# Fitting a minibinder to a Death-on-curing family protein

The surface this binder covers runs from a cluster of charged side chains, across the hydrophobic faces of neighbouring helices, to a short strand and the loop that follows it. It belongs to a Death-on-curing family protein from Glycomycetaceae.

The target sequence: MTKYLDIRDLTHIASRLLDCDEPPVRDWGMLESAAMRPRATVFGTEAYPALHDKVAALIHSIARNRALVDGNKRLAFMAGYMMYGLNGYDLIPPSVDEGEAFIVGIARGDLEVPEIAATQSRWVRRQSL

The starting minibinder, 63 residues long: MSYETKPVAIMDDDDDSNNATIFVNVTDSEGKSKQYPYSIEKSEKSEEVVKEYTDYAVEAFEQ

The two are predicted to dock like this:
């Protein structure tokens, strides 16, 4: 069963990334929308059925919705990392340059969910226990 | 103790901040992995500064 982040999880992640008690949320509705997108359904069918698509949808929505005043790219990256972690994977970009280009490209609107999912599938490693 | 350390992303914020965040992944010999975010000044993006943060990440992982 897929494990998801909720708005409280995103808020806590943002607080820790930005080192503040109250993250600078511009639009709580947009933050909630981003948290819920991986669960989206169309007539009872999941819009994002595979894990890679779900995490891609989460990252895309956080980076594009810009629900925070600041730190949207950082939140998007860390949220994607954390969601993979809940589901037994480590998201490990192969280099700083590729990790940066990935998140900047998403934020600019250069990558859509299928492209993001394909990239992520090449970068994840199954967690050791 | 042998660790694999790898900076995996760096990103600027959309505001007027002079800071960026670097993410450093540490993997131990058993394959356990954790990523650590660090705030750095944009003017200090260099190989020496990045290496310093990989050392900090190993110290954090060891605790």
């Amino acid at each position: 069963m897929t494990k998801y982040l909720d708005i409280r999880d995103l808020t806590h992640i943002a607080s820790r990334l930005l080192d503040c008690d109250e993250p600078p949320v511009r639009d709580w509705g947009m933050l909630e929308s981003a948290a819920m997108r991986p669960r989206a359904t169309v007539f009872g069918t999941e819009a994002y059925p595979a894990l890679h698509d779900k995490v891609a949808a989460l990252i895309h929505s956080i980076a594009r919705n810009r629900a925070l005043v600041d730190g949207n790219k950082r939140l998007a990256f860390m949220a994607g990392y954390m969601m993979y972690g809940l589901n037994g994977y480590d998201l490990i970009p192969p280099s700083v340059d590729e990790g940066e280009a990935f998140i900047v490209g998403i934020a600019r609107g250069d990558l859509e969910v299928p492209e993001i999912a394909a990239t992520q599938s090449r970068w994840v490693r199954r967690q050791s226990l | 103790m042998s660790y694999e350390t790898k900076p995996v992303a760096i990103m600027d914020d959309d505001d007027d901040s002079n800071n960026a965040t670097i993410f450093v992944n540490v993997t131990d010999s058993e394959g356990k992995s954790k990523q650590y975010p660090y705030s750095i000044e944009k003017s200090e993006k260099s190989e020496e500064v990045v290496k310093e943060y990989t050392d900090y990440a190993v110290e954090a992982f060891e605790q």

All structures and outcomes here are computed predictions, untested by experiment.

The binder meets the target with three strands and a loop. Its Met11, on the first strand, and Phe23, on the second, rest against target Phe77, while its Gln35, on the third, lies against target Tyr81. The acidic loop after the first strand faces target Asp70, Lys73 and Arg74. Each candidate is built from and compared with the current lead, which is initially this starting design.

## The first two strands and the loop between them

What happens when P7T and M11E on the first strand are combined with T27S on the second? The candidate is predicted to bind much more weakly, and the model cannot place it reliably on the target. In the lead, Pro7 touches target Val96, Met11 nestles among target Lys73, Arg74, Phe77 and Ile103, and Thr27 has no lasting contact. Burying a glutamate's charge could be costly even near basic residues, but no single substitution can be blamed.

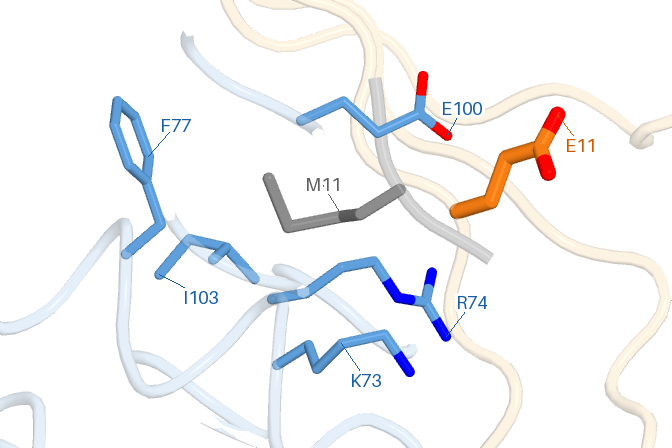
M11E beside target Lys73, Arg74, Phe77, Glu100 and Ile103, with the old side chain gray, the new one orange and target residues blue. Throughout, dashed lines are the polar contacts of just the one model drawn; the text follows the consensus of the predictions, so the two can differ.

How does N18E, in the loop, fare? It is predicted to boost binding, and this candidate becomes the current lead. The substitution adds a negative charge, but neither asparagine nor glutamate keeps a steady hold on the target, so the contacts do not explain the gain.

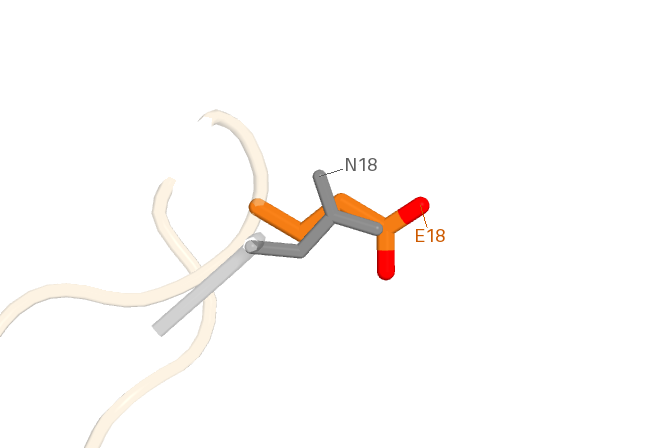
N18E, with no target residue near enough to be drawn.

What does N25F do on the second strand? By the model, it makes the design far less likely to bind. The lead's Asn25 sits against target Ile92, whereas the phenylalanine version has no dependable bound arrangement. A hydrophobic neighbour might seem to invite an aromatic ring, but this spot may need something smaller or more polar.

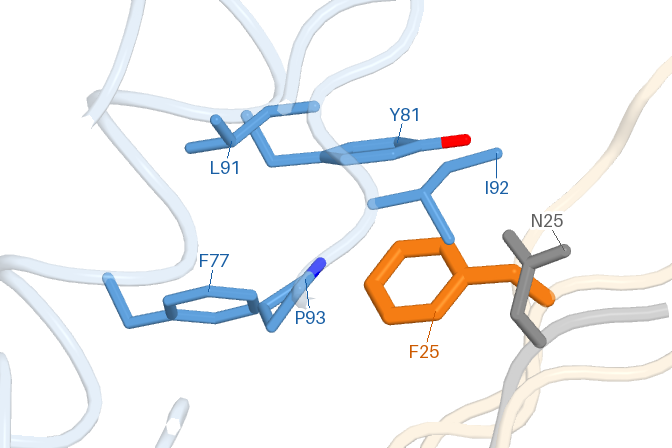
N25F with target Phe77, Tyr81, Leu91, Ile92 and Pro93.

## Across the three strands

And S33N, on the third strand? This candidate is predicted to bind more weakly. Binder Ser33 only grazes target Tyr81, Asp90 and Ile92, while asparagine hydrogen-bonds to Tyr81 and presses against Asp90. Elsewhere, binder Thr21 and Phe23 gain contacts with target Arg74, but binder Ile10 leaves target Glu100. The larger side chain may shift how the strands sit, at a cost the new contacts do not repay.

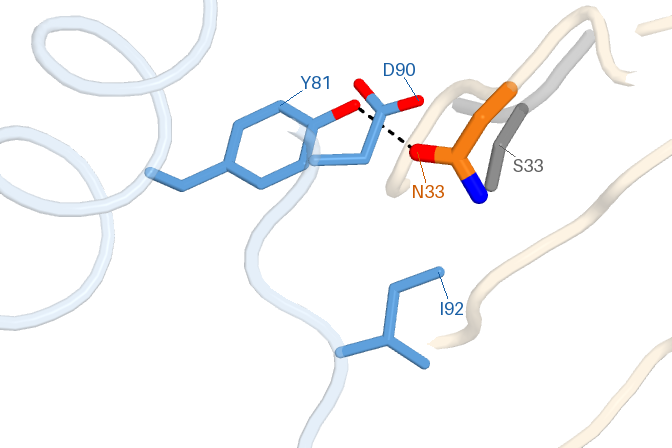
S33N with target Tyr81, Asp90 and Ile92.

Back on the first strand, what comes of M11L? The design is predicted to bind more tightly, so Leu11 joins Glu18 in the current lead. Leucine keeps methionine's contacts with target Arg74, Phe77 and Ile103 and trades Lys73 for Glu100. Binder Thr21 gains a hydrogen bond to target Arg74, although binder Pro7 and Ile10 lose some packing. Leucine is hydrophobic like methionine but less flexible, so it may give up less freedom on settling into this patch.

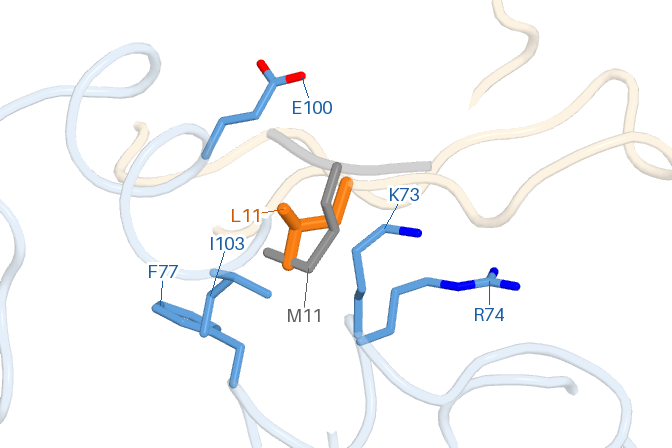
M11L among target Lys73, Arg74, Phe77, Glu100 and Ile103.

How does the second strand respond to N25H? The substitution is predicted to diminish binding. Histidine retains asparagine's contact with target Ile92 and also reaches Asp90. Binder Lys6 and Ser33 pick up hydrogen bonds, while binder Glu30 loses its bond to target Ser128. The setback is milder than with phenylalanine, perhaps because this ring is smaller and polar.

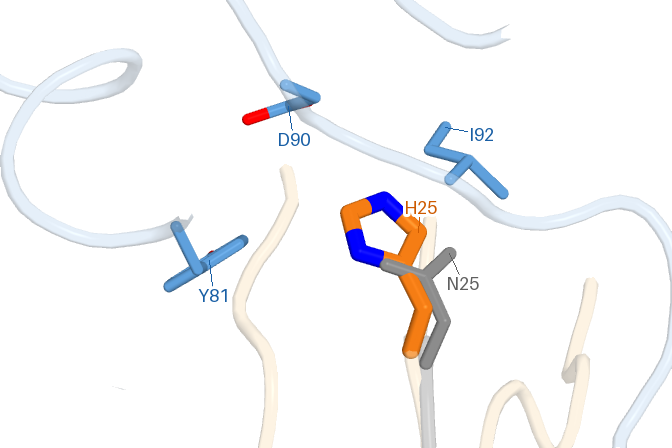
N25H with target Tyr81, Asp90 and Ile92.

What if each strand changes at once, with L11F, N19V and Q35L? The result is much less likely to bind, by the model. Binder Phe11 contacts the same residues that methionine does, and position 19 has no steady partner before or after. Binder Leu35 gains packing against target Phe77 and Met78 but lacks glutamine's hydrogen bond to the backbone of target Leu91. The salt bridge from binder Asp13 to target Lys73 also disappears. Crowding at position 11 and the lost polar contacts are both plausible causes.

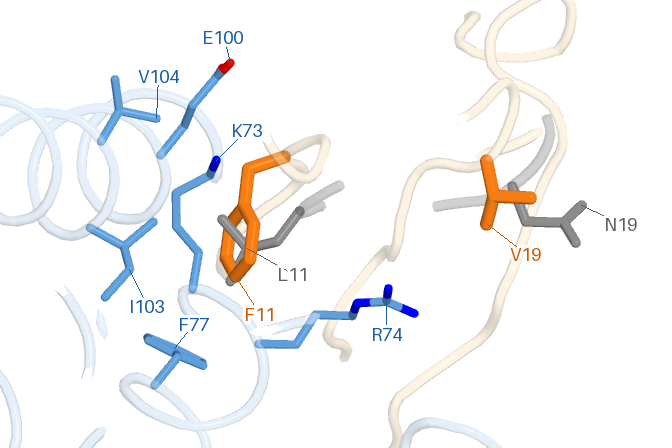
L11F and N19V with target Lys73, Arg74, Phe77, Glu100, Ile103 and Val104.

What is the effect of G31S, at the start of the third strand? The candidate is predicted to bind more weakly. The backbone of binder Gly31 hydrogen-bonds to target Ser128, which the new serine merely brushes. Glycine allows backbone angles that other residues find strained, and the turn into this strand may rely on that freedom.

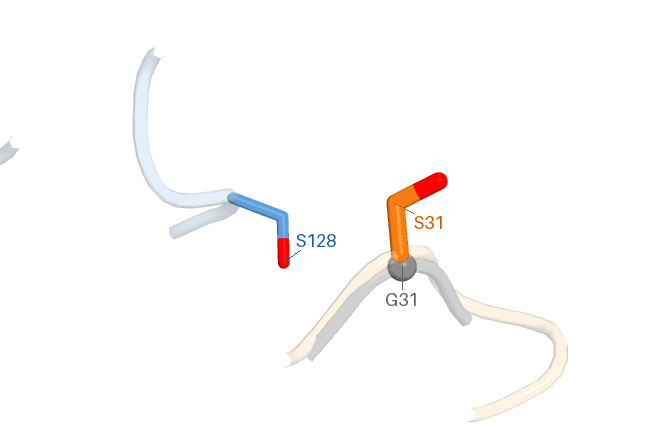
G31S beside target Ser128.

## The acidic loop and the third strand

Where does D13A in the loop, together with K32R and S33A on the third strand, take the design? It is predicted to bind much more tightly, and all three substitutions enter the current lead.

Binder Asp13 looks well connected, with salt bridges to target Lys73 and Arg74 and hydrogen bonds to the target backbone from Gly71 to Lys73. Yet it also lies near the negative charge of target Asp70. Alanine makes only glancing contact, and binder Asp14 now hydrogen-bonds to target Asp70, Gly71 and Asn72. On the third strand, Arg32 rests against target Ser128 in place of Lys32's backbone hydrogen bond, and Ala33, like serine, hardly meets the target. This candidate alone cannot divide the credit.

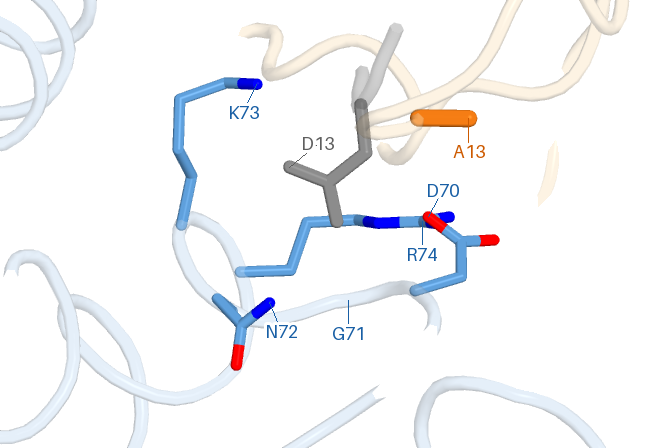
D13A with target Asp70, Gly71, Asn72, Lys73 and Arg74.

What does reversing just the loop change, with A13D, show? Restoring aspartate is predicted to diminish binding. It regains the salt bridge to target Arg74 and its bonds to the target backbone, but again sits near target Asp70, and binder Asp14 loses its bond to target Gly71. Alanine therefore contributes in its own right, probably by easing charge repulsion and letting its neighbour settle.

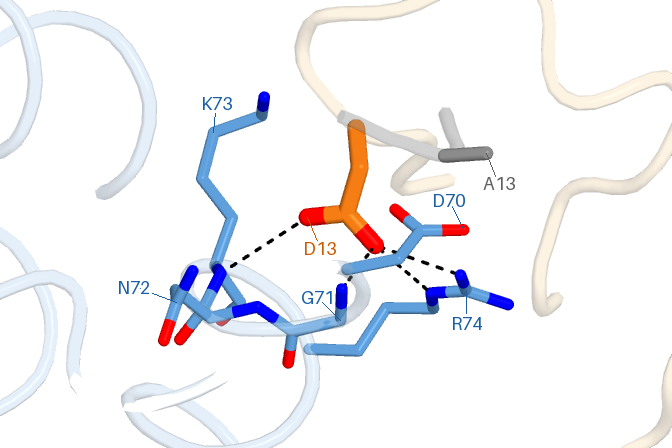
A13D with the target stretch from Asp70 to Arg74.

How about A33T on the third strand? By the model, this design is far less likely to bind. Where alanine skims target Asp90, Ile92 and Arg125, threonine hydrogen-bonds to Asp90 and, through its backbone, to Tyr81. Meanwhile binder Asn25 leaves target Ile92 and takes over the bond from binder Gln35 to target Leu91. As with asparagine at position 33, extra bulk seems to disturb the surrounding fit.

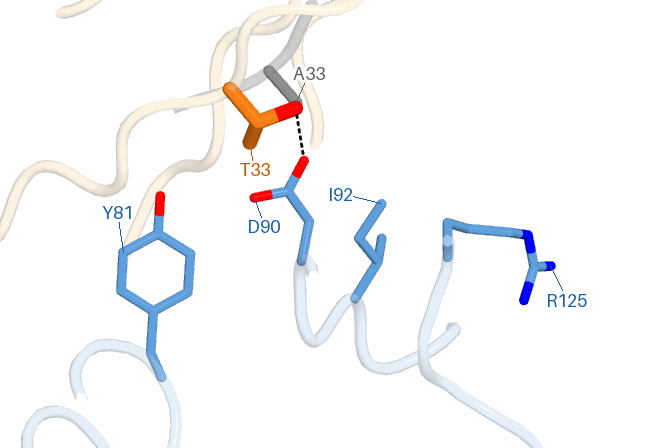
A33T with target Tyr81, Asp90, Ile92 and Arg125.

What follows from D14L in the loop? Binding is predicted to diminish sharply, and no trustworthy placement on the target emerges. Although binder Asp14 is also near target Asp70, it forms a salt bridge with target Lys73 and hydrogen-bonds to the backbone of Gly71 and Asn72. Leucine's side chain can do neither, which likely removes an anchor. Adjacent aspartates can have very different value.

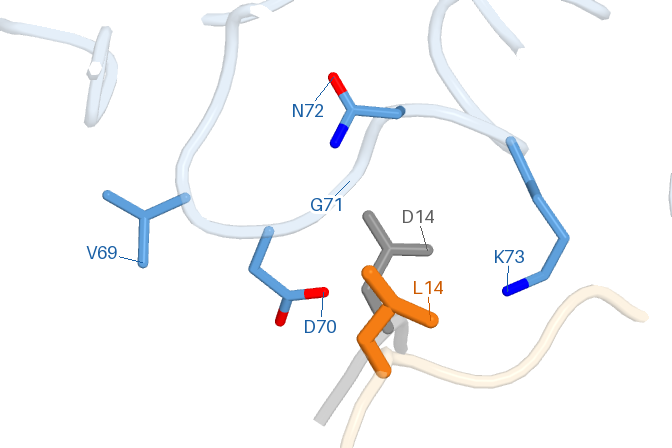
D14L with target Val69, Asp70, Gly71, Asn72 and Lys73.

How do A13D, Q35L and the helix substitution V50I behave together? This candidate is predicted to bind far more weakly. Binder Asp13 returns to the vicinity of target Asp70, and binder Asp14 loses its bonds to target Asp70 and Gly71. Binder Leu35 again exchanges the bond to target Leu91 for hydrophobic packing. Position 50 has no steady contact with either side chain, so the other substitutions are likelier causes, though an effect on the binder's fold remains possible.

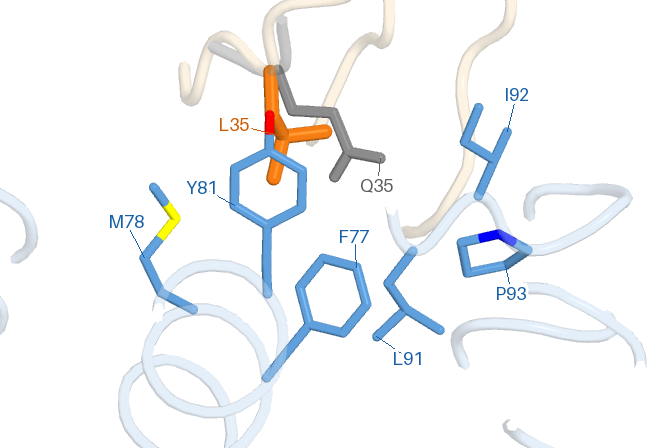
Q35L with target Phe77, Met78, Tyr81 and Leu91 to Pro93.

## The strands facing target Tyr81, Ile92 and Val96

What does N25L bring to the second strand? It is predicted to diminish binding greatly. Leucine touches target Ile92 just as asparagine does, and binder Lys6 gains contacts from target Ile92 to Pro94, but binder Gln35 loses its bond to target Leu91. Phenylalanine, histidine and leucine all fall short here, which suggests that a compact polar side chain fits best.

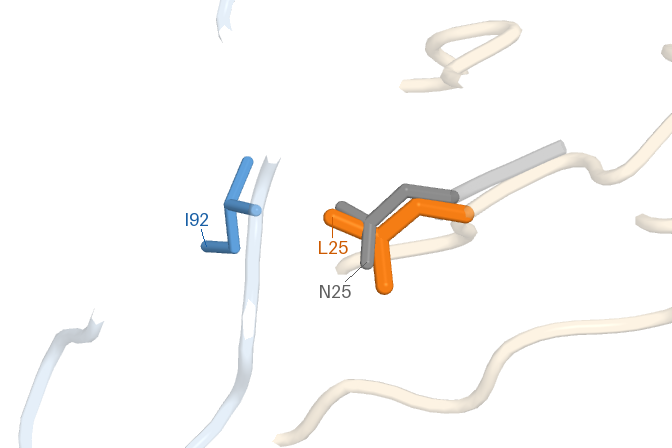
N25L beside target Ile92.

And if A13D, N25H and Q35L are combined? The design is much less likely to bind, by the model. Binder His25 adds a hydrogen bond to target Tyr81, but binder Leu35 has neither of glutamine's bonds to Tyr81 and Leu91. With Asp13 back beside target Asp70, binder Asp14 lets go of the backbone of target Gly71 and Asn72. The costs in these separate regions may add up.

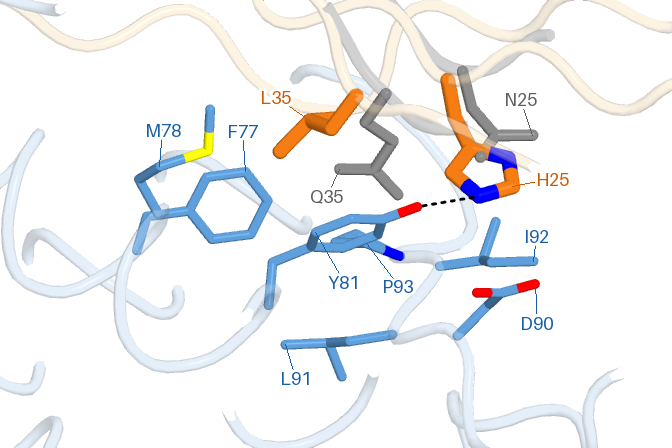
Q35L and N25H with target Phe77, Met78, Tyr81 and Asp90 to Pro93.

What does P7V do on the first strand? The candidate is predicted to bind about as tightly as the current lead, which keeps its proline. Valine preserves the packing against target Val96 and adds a backbone-to-backbone hydrogen bond with it, plausibly using the amide hydrogen that proline lacks. Losing proline's rigidity may cancel that benefit.

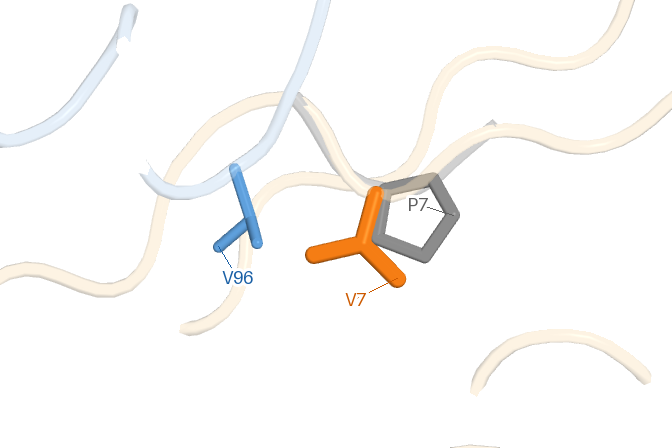
P7V beside target Val96.

How does Q35L fare on its own? The design is predicted to bind more weakly, so glutamine stays on the third strand. Leucine retains the contacts with target Tyr81 and adds Phe77 and Met78, but its side chain cannot hydrogen-bond to the backbone of target Leu91. That directional bond appears to be worth more than the extra hydrophobic contact.

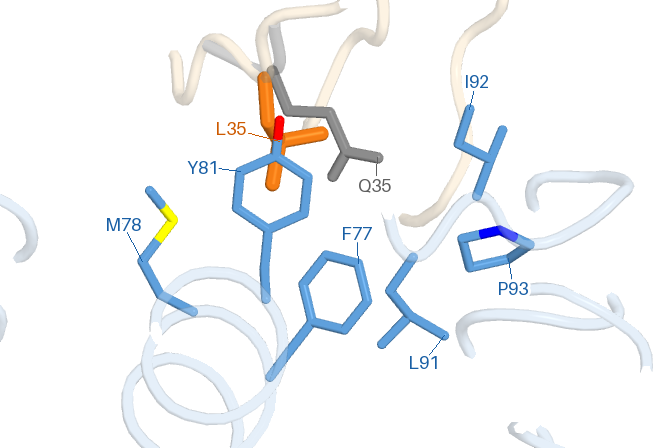
Q35L among target Phe77, Met78, Tyr81, Leu91, Ile92 and Pro93.

## The whole interface

The best design carries M11L, D13A, N18E, K32R and S33A. It is predicted to bind much more tightly than the starting design, and its interface is modelled with confidence.

Its sequence: MSYETKPVAILDADDDSENATIFVNVTDSEGRAKQYPYSIEKSEKSEEVVKEYTDYAVEAFEQ

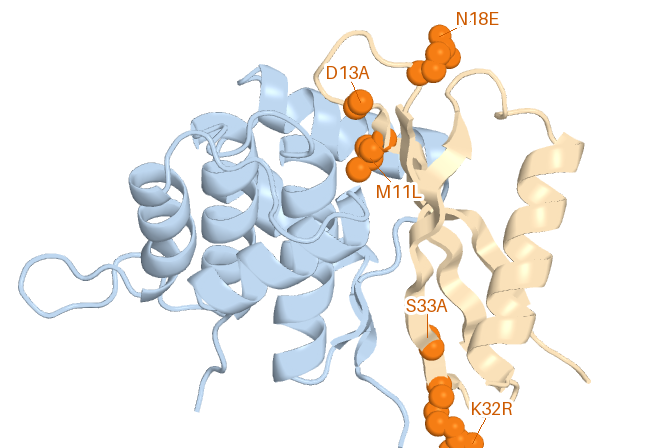
The final complex, with the target pale blue, the binder pale orange and the side chains that differ from the start as orange spheres.

The predictions favor a hydrophobic centre with precisely placed polar groups on either side. In the centre, binder Leu11 and Phe23 cover target Phe77 and its neighbours, with leucine preferred to methionine at position 11. On the charged side, the binder does best with aspartate at 14, engaging target Gly71, Asn72 and Lys73, and a small neutral residue at 13, near target Asp70. On the other side, the favored residues are glutamine at 35 to reach the backbone of target Leu91, compact asparagine at 25 against target Ile92, a small residue at 33 and glycine at 31. Binder Glu18 helps for reasons the contacts leave open, and the separate worth of Arg32 and Ala33 over the starting residues is unknown.

The predictions argue against negative charge at binder position 13, extra bulk at 25 or 33, and hydrophobic replacements for the hydrogen-bonding side chains at 14 and 35. On this surface, a new contact needs to be weighed against the ones it displaces.